The starting design is a 120-residue nanobody, modelled with its CDR loops and part of its framework against the strands and loops of a DUF551 domain-containing protein from Haemophilus. Every structure and outcome here is a computational prediction, not an assay result.

Target: MTAPSLAYQDAMNGIAILYDALSNAENELDKLKNAWIKCSNKAPKVGQKIIFLNDESGDVDVGIVKRIEIEPNHHDVFALTFKYAVVTNKGGEYIGIATHWQPLPAPPNDE

Starting binder: QLQLQESGPGLVKPSETLSLTCTVSGGSVDDDDYVWGWIRQPPGKGLEWIGHIYNLENTKYNPSLENRVTISVDTSKNQFSLKLSSVTAADTAVYYCARISIDPGEEPHRGQGTLVTVSS

Predicted starting complex, target first:
Amino acid sequence: MTAPSLAYQDAMNGIAILYDALSNAENELDKLKNAWIKCSNKAPKVGQKIIFLNDESGDVDVGIVKRIEIEPNHHDVFALTFKYAVVTNKGGEYIGIATHWQPLPAPPNDE
Amino acid sequence: QLQLQESGPGLVKPSETLSLTCTVSGGSVDDDDYVWGWIRQPPGKGLEWIGHIYNLENTKYNPSLENRVTISVDTSKNQFSLKLSSVTAADTAVYYCARISIDPGEEPHRGQGTLVTVSS
């Protein structure tokens, strides 16, 4: 019985590299599918239409930012701490509070 | 070029209202990328946040002062103002106005400050 050939060892190394690449691609895909932005990291703009995690309902909703709740940073009074966004429907009616949000995807476009 | 300039009386009598105005040039007070704030530093003490206004109407005040403080905006003059009522000697401080970005990476801008002394 001979030890595994160099060609076999090269094939096994190739499988390991492909497995790592697949794992990395799956991780990047999960990031894209779950790319929530915390309001404390980057606040949405007033008037912006957003996908948001609705703290009132527990659901993922869509709405328009009516205002952003902001206070000074407790460690630096010349800096800000963002708490949440107040979100409304198209008619201006309150629908919830967002602490996490995403921009809307572009509409499908064949061009 | 952005400039913030505090103006108002340097001497205010006890029980009266302290009134300051911040004049903004090189920018606009209705810019919703920014929060417009008032901060003070009493002699020998640290900085104290007084309050701020965002998007022309969303005001927040330091709870220790909130029953005495009003911040307002005059877009026609590109100014925002501070009124602090019923002042005492404890309100003697250097008062600063500031423009603070909602983008955490952008540096804030403040005026040079103006000393207000509360004394009879």

Residues are numbered sequentially along each chain, not by an antibody scheme. Binder I39, L47, A98, I100, P108 and R110 surround target F78, while binder V35 and I100 meet target L80. In CDR2, H52 and Y54 rest against target I70 and I68. Salt bridges join binder D33 to target K45 and binder K60 to target E69. This design is the first lead, and each mutant is built from and compared with the current lead.

If D33S and Y54F are made, would you predict a stronger or weaker binder?

Result: Neither; predicted binding is comparable, and the lead stays. S33 replaces the salt bridge to target K45 with a hydrogen bond, while F54 keeps target I68 and adds I70. Both edits preserve much of the original chemistry.

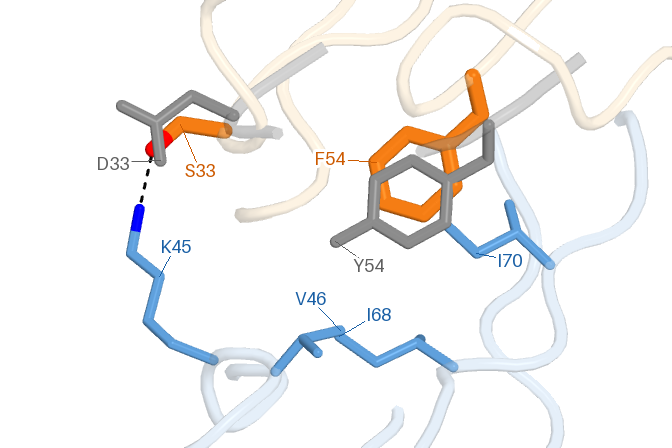
D33S and Y54F are shown with old side chains in gray, new ones in orange, and target K45, V46, I68 and I70 in blue. Each close-up shows one of several predicted models, with close polar atoms joined by dashes; the discussion ignores those that don't recur across predictions.

Does the N55G, G105S mutant gain or lose affinity?

Result: Neither; computed affinity is about the same, and the edits are dropped. N55 only grazes target V46, and G55, G105 and S105 make no lasting contact, so little seems at stake.

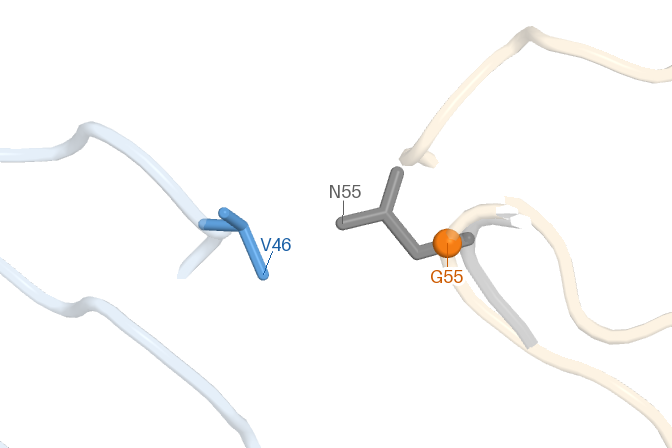
N55G is shown beside target V46.

Is the D33V, S101V mutant likely to gain or lose affinity?

Result: It is predicted to lose a great deal. No reliable bound structure emerges. Valine cannot keep the D33 salt bridge to target K45, and S101 only brushes target L80, but either edit could be responsible.

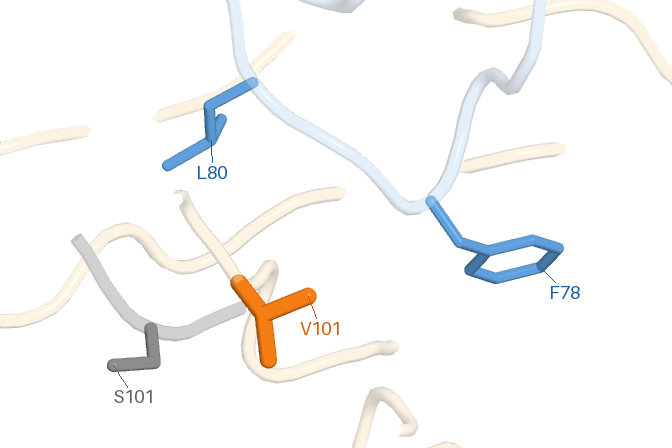
S101V is laid onto the earlier design's pose, near target F78 and L80.

Would one expect the I100V, P104A mutant to bind less well than the current lead?

Result: No; better binding is expected, and it becomes the current lead. V100 keeps target L80 but gives up F78 and A79. Where P104 hardly reaches target N41, A104 lies against it and forms a backbone-to-backbone hydrogen bond, plausibly because alanine has the amide hydrogen and flexibility that proline lacks. Elsewhere, binder D32 gains a salt bridge to target K45, and binder V35 reaches target F82.

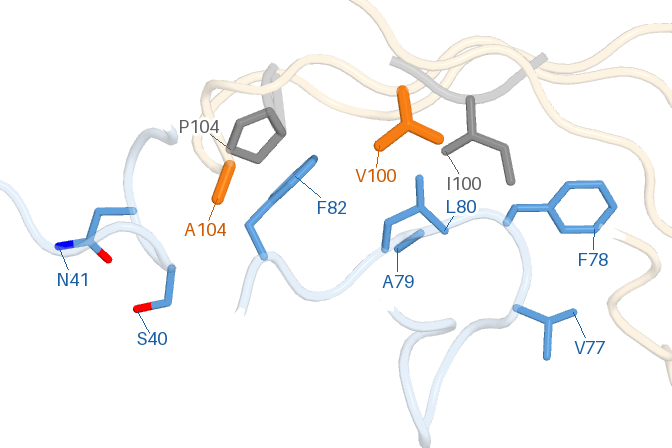
I100V and P104A are shown with target N41, F78, A79 and L80.

If D103G and G105P are made, would you predict a stronger or weaker binder?

Result: Much weaker, by prediction. In the lead, D103 rests on target K42 and G105 skims target N41; the mutant cannot be placed with confidence. Both edits alter backbone freedom and may reshape CDR3.

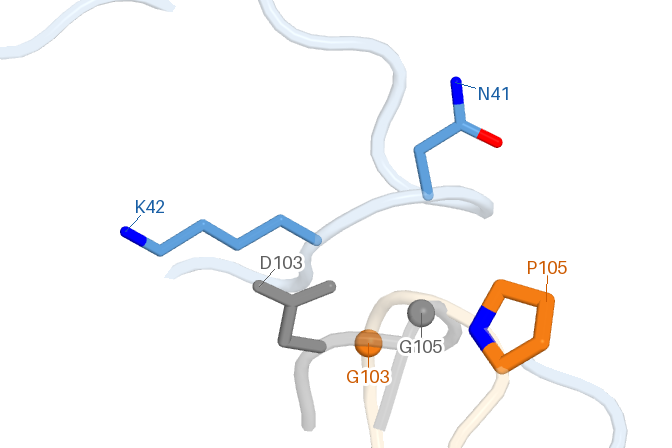
D103G and G105P are shown near target N41 and K42.

Does the D103W mutant gain or lose affinity?

Result: Computed affinity falls sharply, and no convincing complex forms. A small acidic residue probably suits the positively charged target K42 far better than a bulky indole does.

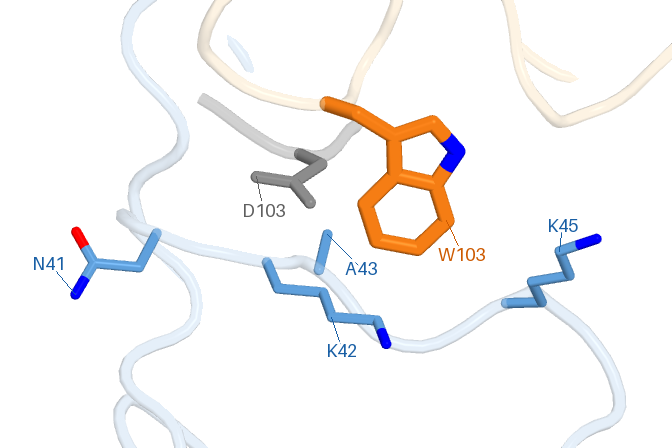
D103W is shown with target N41, K42, A43 and K45.

Is the S101M mutant likely to gain or lose affinity?

Result: A large loss is predicted, with no dependable binding mode. S101 scarcely touches target F82, so contacts do not explain this. A small residue may be needed to shape the loop.

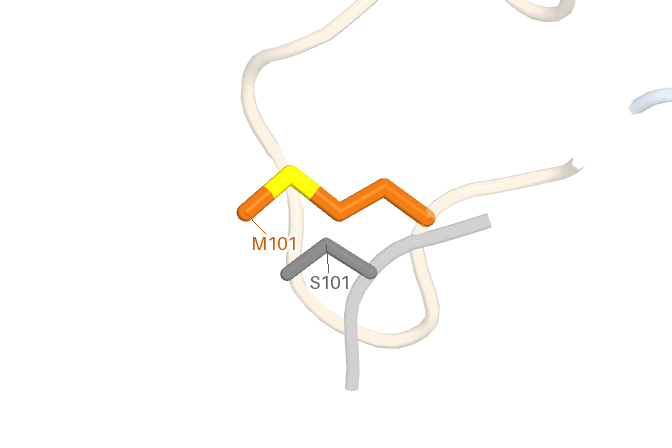
S101M is shown with no target residue close enough to draw.

Would one expect the G105K, P108D mutant to bind less well than the current lead?

Result: Yes, far weaker binding is expected. K105 finds no stable partner. P108 lies against target F78 and A79, whereas D108 only grazes F78. Charge probably suits this nonpolar patch poorly, though the two edits are not separated.

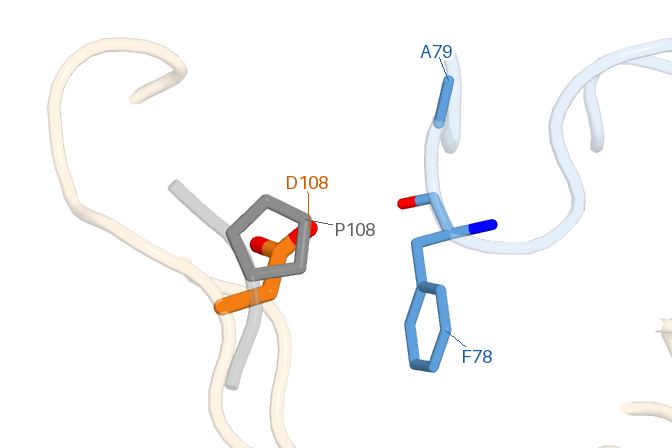
P108D is shown beside target F78 and A79.

If A104P is made, would you predict a stronger or weaker binder?

Result: Much weaker, as modelled. Restoring proline removes the backbone hydrogen bond with target N41, and binder V35 loses target F82. This single reversal suggests that alanine matters greatly in the earlier paired gain.

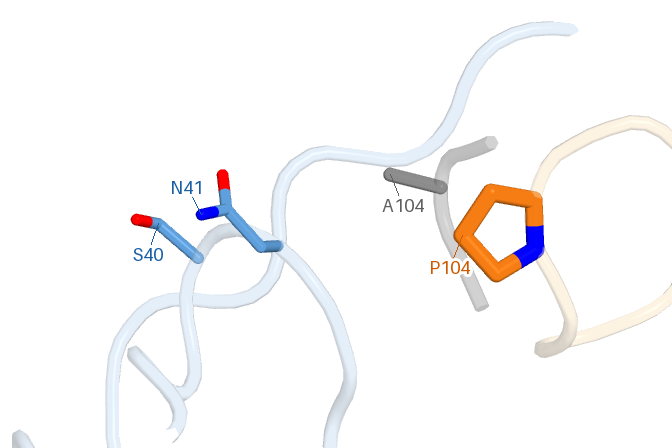
A104P is shown beside target S40 and N41.

Does the V100A mutant gain or lose affinity?

Result: Neither; predicted affinity holds, and the lead keeps V100. Alanine still meets target L80, and binder A98 regains target F78, so bulk seems unnecessary here.

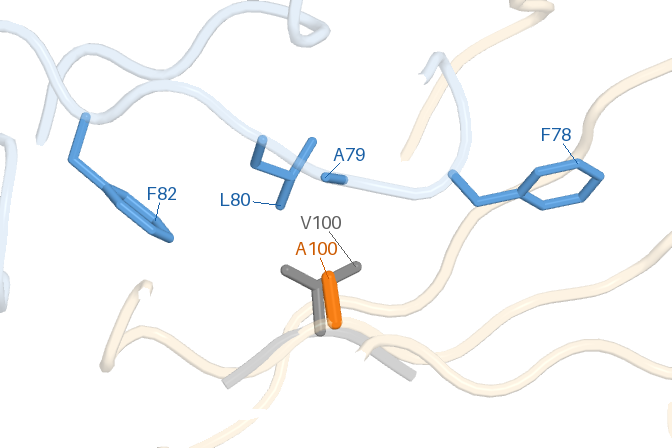
V100A is shown with target F78, A79, L80 and F82.

Is the D32E, S101E mutant likely to gain or lose affinity?

Result: A steep loss is predicted, and the binder's placement becomes uncertain. D32E preserves the charge that pairs with target K45, so suspicion falls on enlarging S101 again, although the longer E32 may contribute.

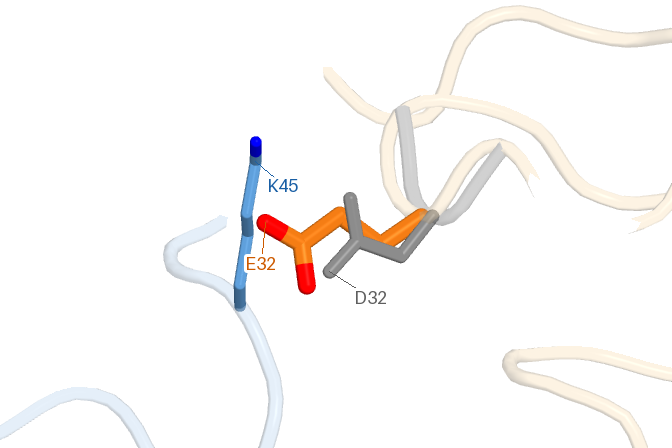
D32E is laid onto the earlier design's pose, beside target K45.

Would one expect the P108Y mutant to bind less well than the current lead?

Result: Yes, weaker binding is expected. Y108 keeps target F78 and A79 and adds a hydrogen bond to target D76. However, binder I102 loses its backbone bond with target A43 and its contact with K45, so a local gain apparently unsettles the loop.

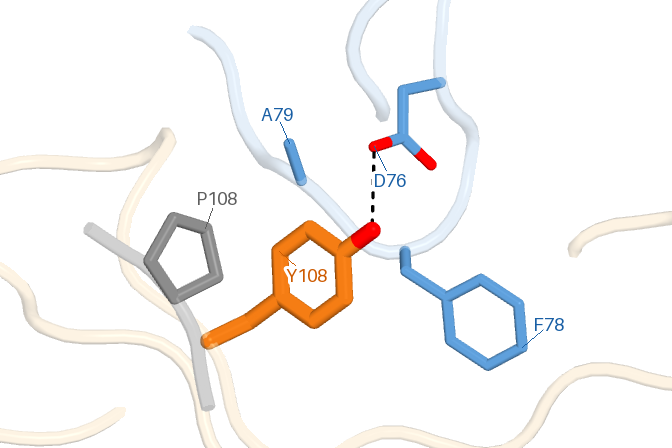
P108Y is shown with target D76, F78 and A79.

If I102L is made, would you predict a stronger or weaker binder?

Result: Stronger, by prediction, and this becomes the current lead. L102 keeps the backbone bond with target A43 and the contacts with A43, K45 and F82. Both it and binder Y54 now reach target I68. Moving the side chain's branch outward may improve the fit.

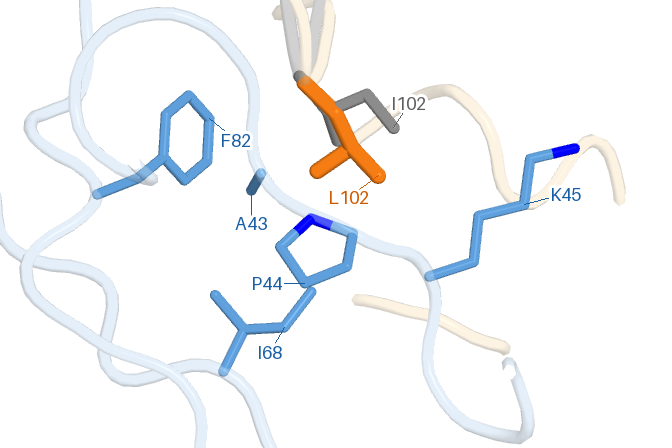
I102L is shown among target A43, K45, I68 and F82.

Does the H52Q, D103S mutant gain or lose affinity?

Result: It loses much of its computed affinity and has no trustworthy docked position. In the lead, H52 meets target I70 and D103 meets target K42. The loss fits the earlier D103 replacements, but H52Q may share the blame.

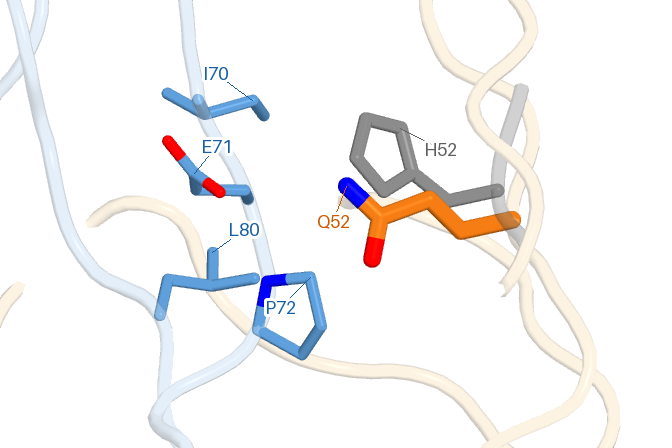
H52Q is shown with target I70, E71, P72 and L80.

Is the H52F mutant likely to gain or lose affinity?

Result: Likely neither; predicted affinity holds, and H52 stays. The ring trades target I70 for L80, one nonpolar partner for another. Binder L102 also loses target I68, so that contact alone may not explain leucine's advantage.

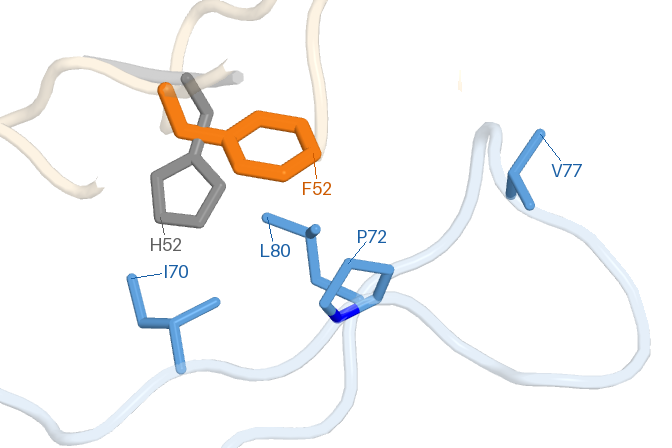
H52F is shown with target I70, P72, V77 and L80.

Would one expect the Y54V, L102I mutant to bind less well than the current lead?

Result: No, comparable binding is expected, and the lead stands. Both positions lose target I68, and V54 lacks the tyrosine's hydrogen bond to the target V46 backbone. New contacts elsewhere, including binder N55 with target V46 and binder V100 with target F82, may compensate.

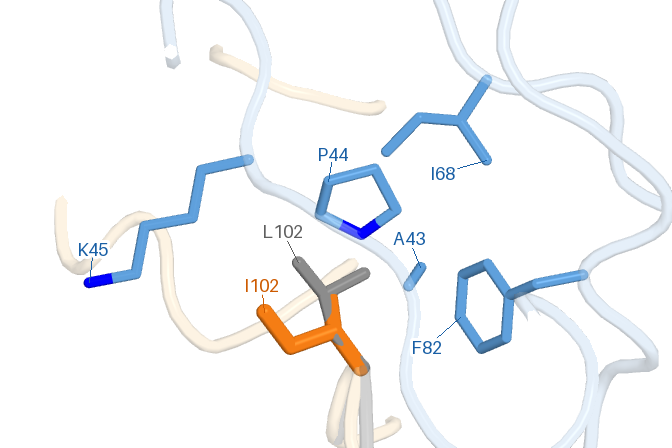
L102I is shown among target A43, K45, I68 and F82.

If V100I and A104P are made, would you predict a stronger or weaker binder?

Result: Far weaker, as computed. I100 regains target F78, but the backbone bonds from binder 104 to target N41 and binder 102 to target A43 disappear. Proline is the likelier cause, given its effect alone.

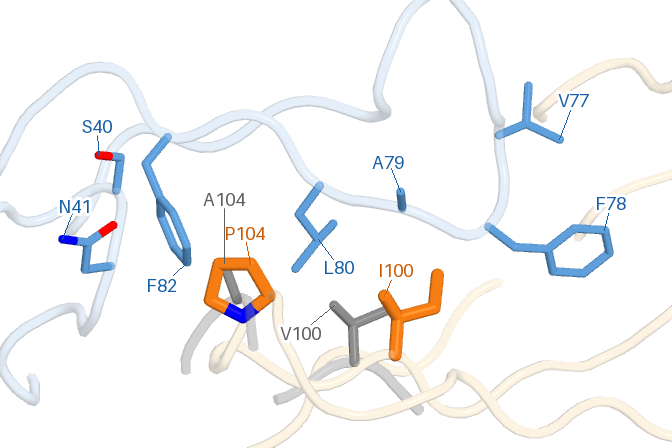
V100I and A104P are shown with target N41, F78 and L80.

Does the N55M, P108L mutant gain or lose affinity?

Result: Predicted affinity drops heavily, leaving no credible bound arrangement. N55 has only a glancing contact with target V46, while P108 sits on target F78 and A79. Losing this proline is the more plausible cause, though the pair cannot prove it.

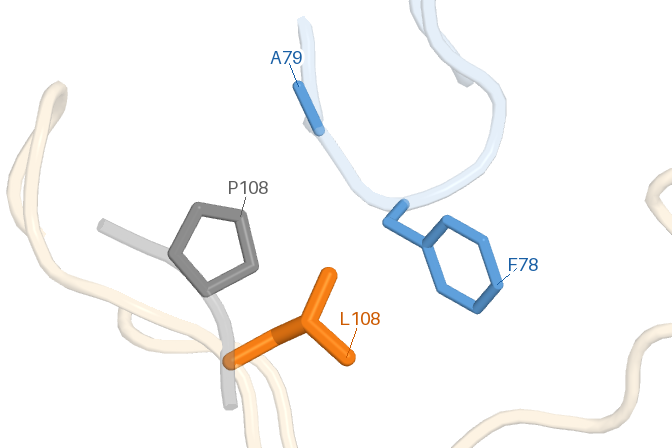
P108L is shown beside target F78 and A79.

Is the V29I, K60Y mutant likely to gain or lose affinity?

Result: It is predicted to gain, and both edits are kept. K60 has a salt bridge to target E69 and a hydrogen bond to the I70 backbone. Y60 instead lies across target R67, I68 and I70 and bonds to the I68 backbone, while binder T59 gains a backbone hydrogen bond to target R67. Neither V29 nor I29 holds a target contact, so the broad aromatic ring is the likelier contributor, though it is not tested alone.

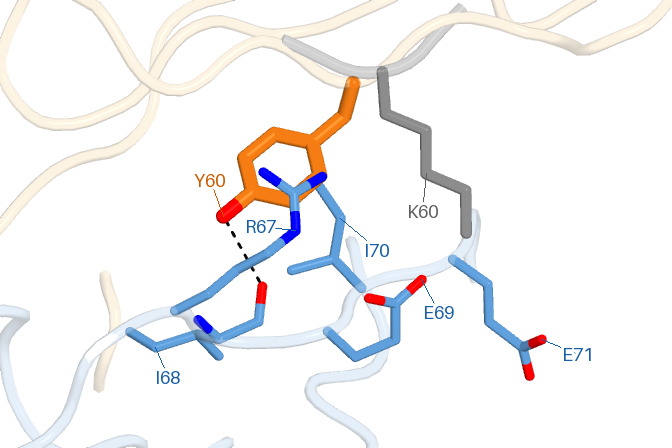
K60Y is shown along target R67, I68, E69 and I70.

This mutant is the best design overall. It carries V29I, K60Y, I100V, I102L and P104A, and is predicted to bind far better than the start, with a confidently modelled interface.

Final binder: QLQLQESGPGLVKPSETLSLTCTVSGGSIDDDDYVWGWIRQPPGKGLEWIGHIYNLENTYYNPSLENRVTISVDTSKNQFSLKLSSVTAADTAVYYCARVSLDAGEEPHRGQGTLVTVSS

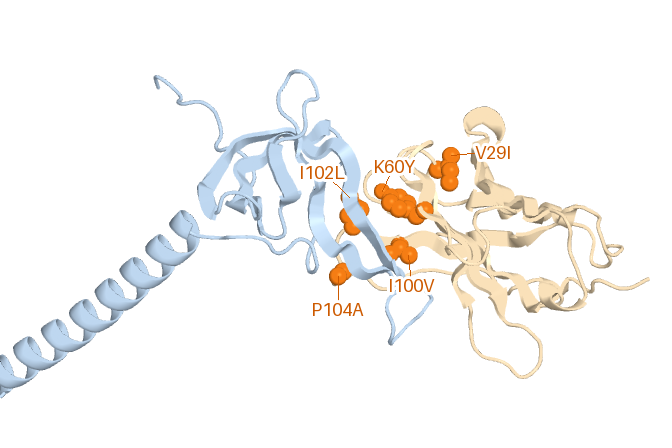
The final complex shows the target in pale blue and the binder in pale orange, with side chains that differ from the start as orange spheres.

Against this target, the predictions favor a CDR3 whose backbone pairs with the target loop at N41 and A43. On the binder, that means leucine at 102, aspartate at 103 beside target K42, and alanine rather than proline at 104. Binder S101 and P108 are best retained: every mutant replacing either, or D103, fares worse, though often alongside another edit.

They also favor mostly nonpolar cover for target V77, F78, L80 and F82, supplied by binder V35, I39, L47, Y96, L102, P108 and a valine or alanine at 100. Binder D32 and D33 complement target K45, and tyrosine at binder 60 appears to suit the target's R67 to I70 strand. Binder positions 33, 52, 54 and 55 accept some substitutions. Avoid enlarging binder 101, putting bulk at 103, or adding side-chain contacts at the cost of CDR3's backbone hydrogen bonds.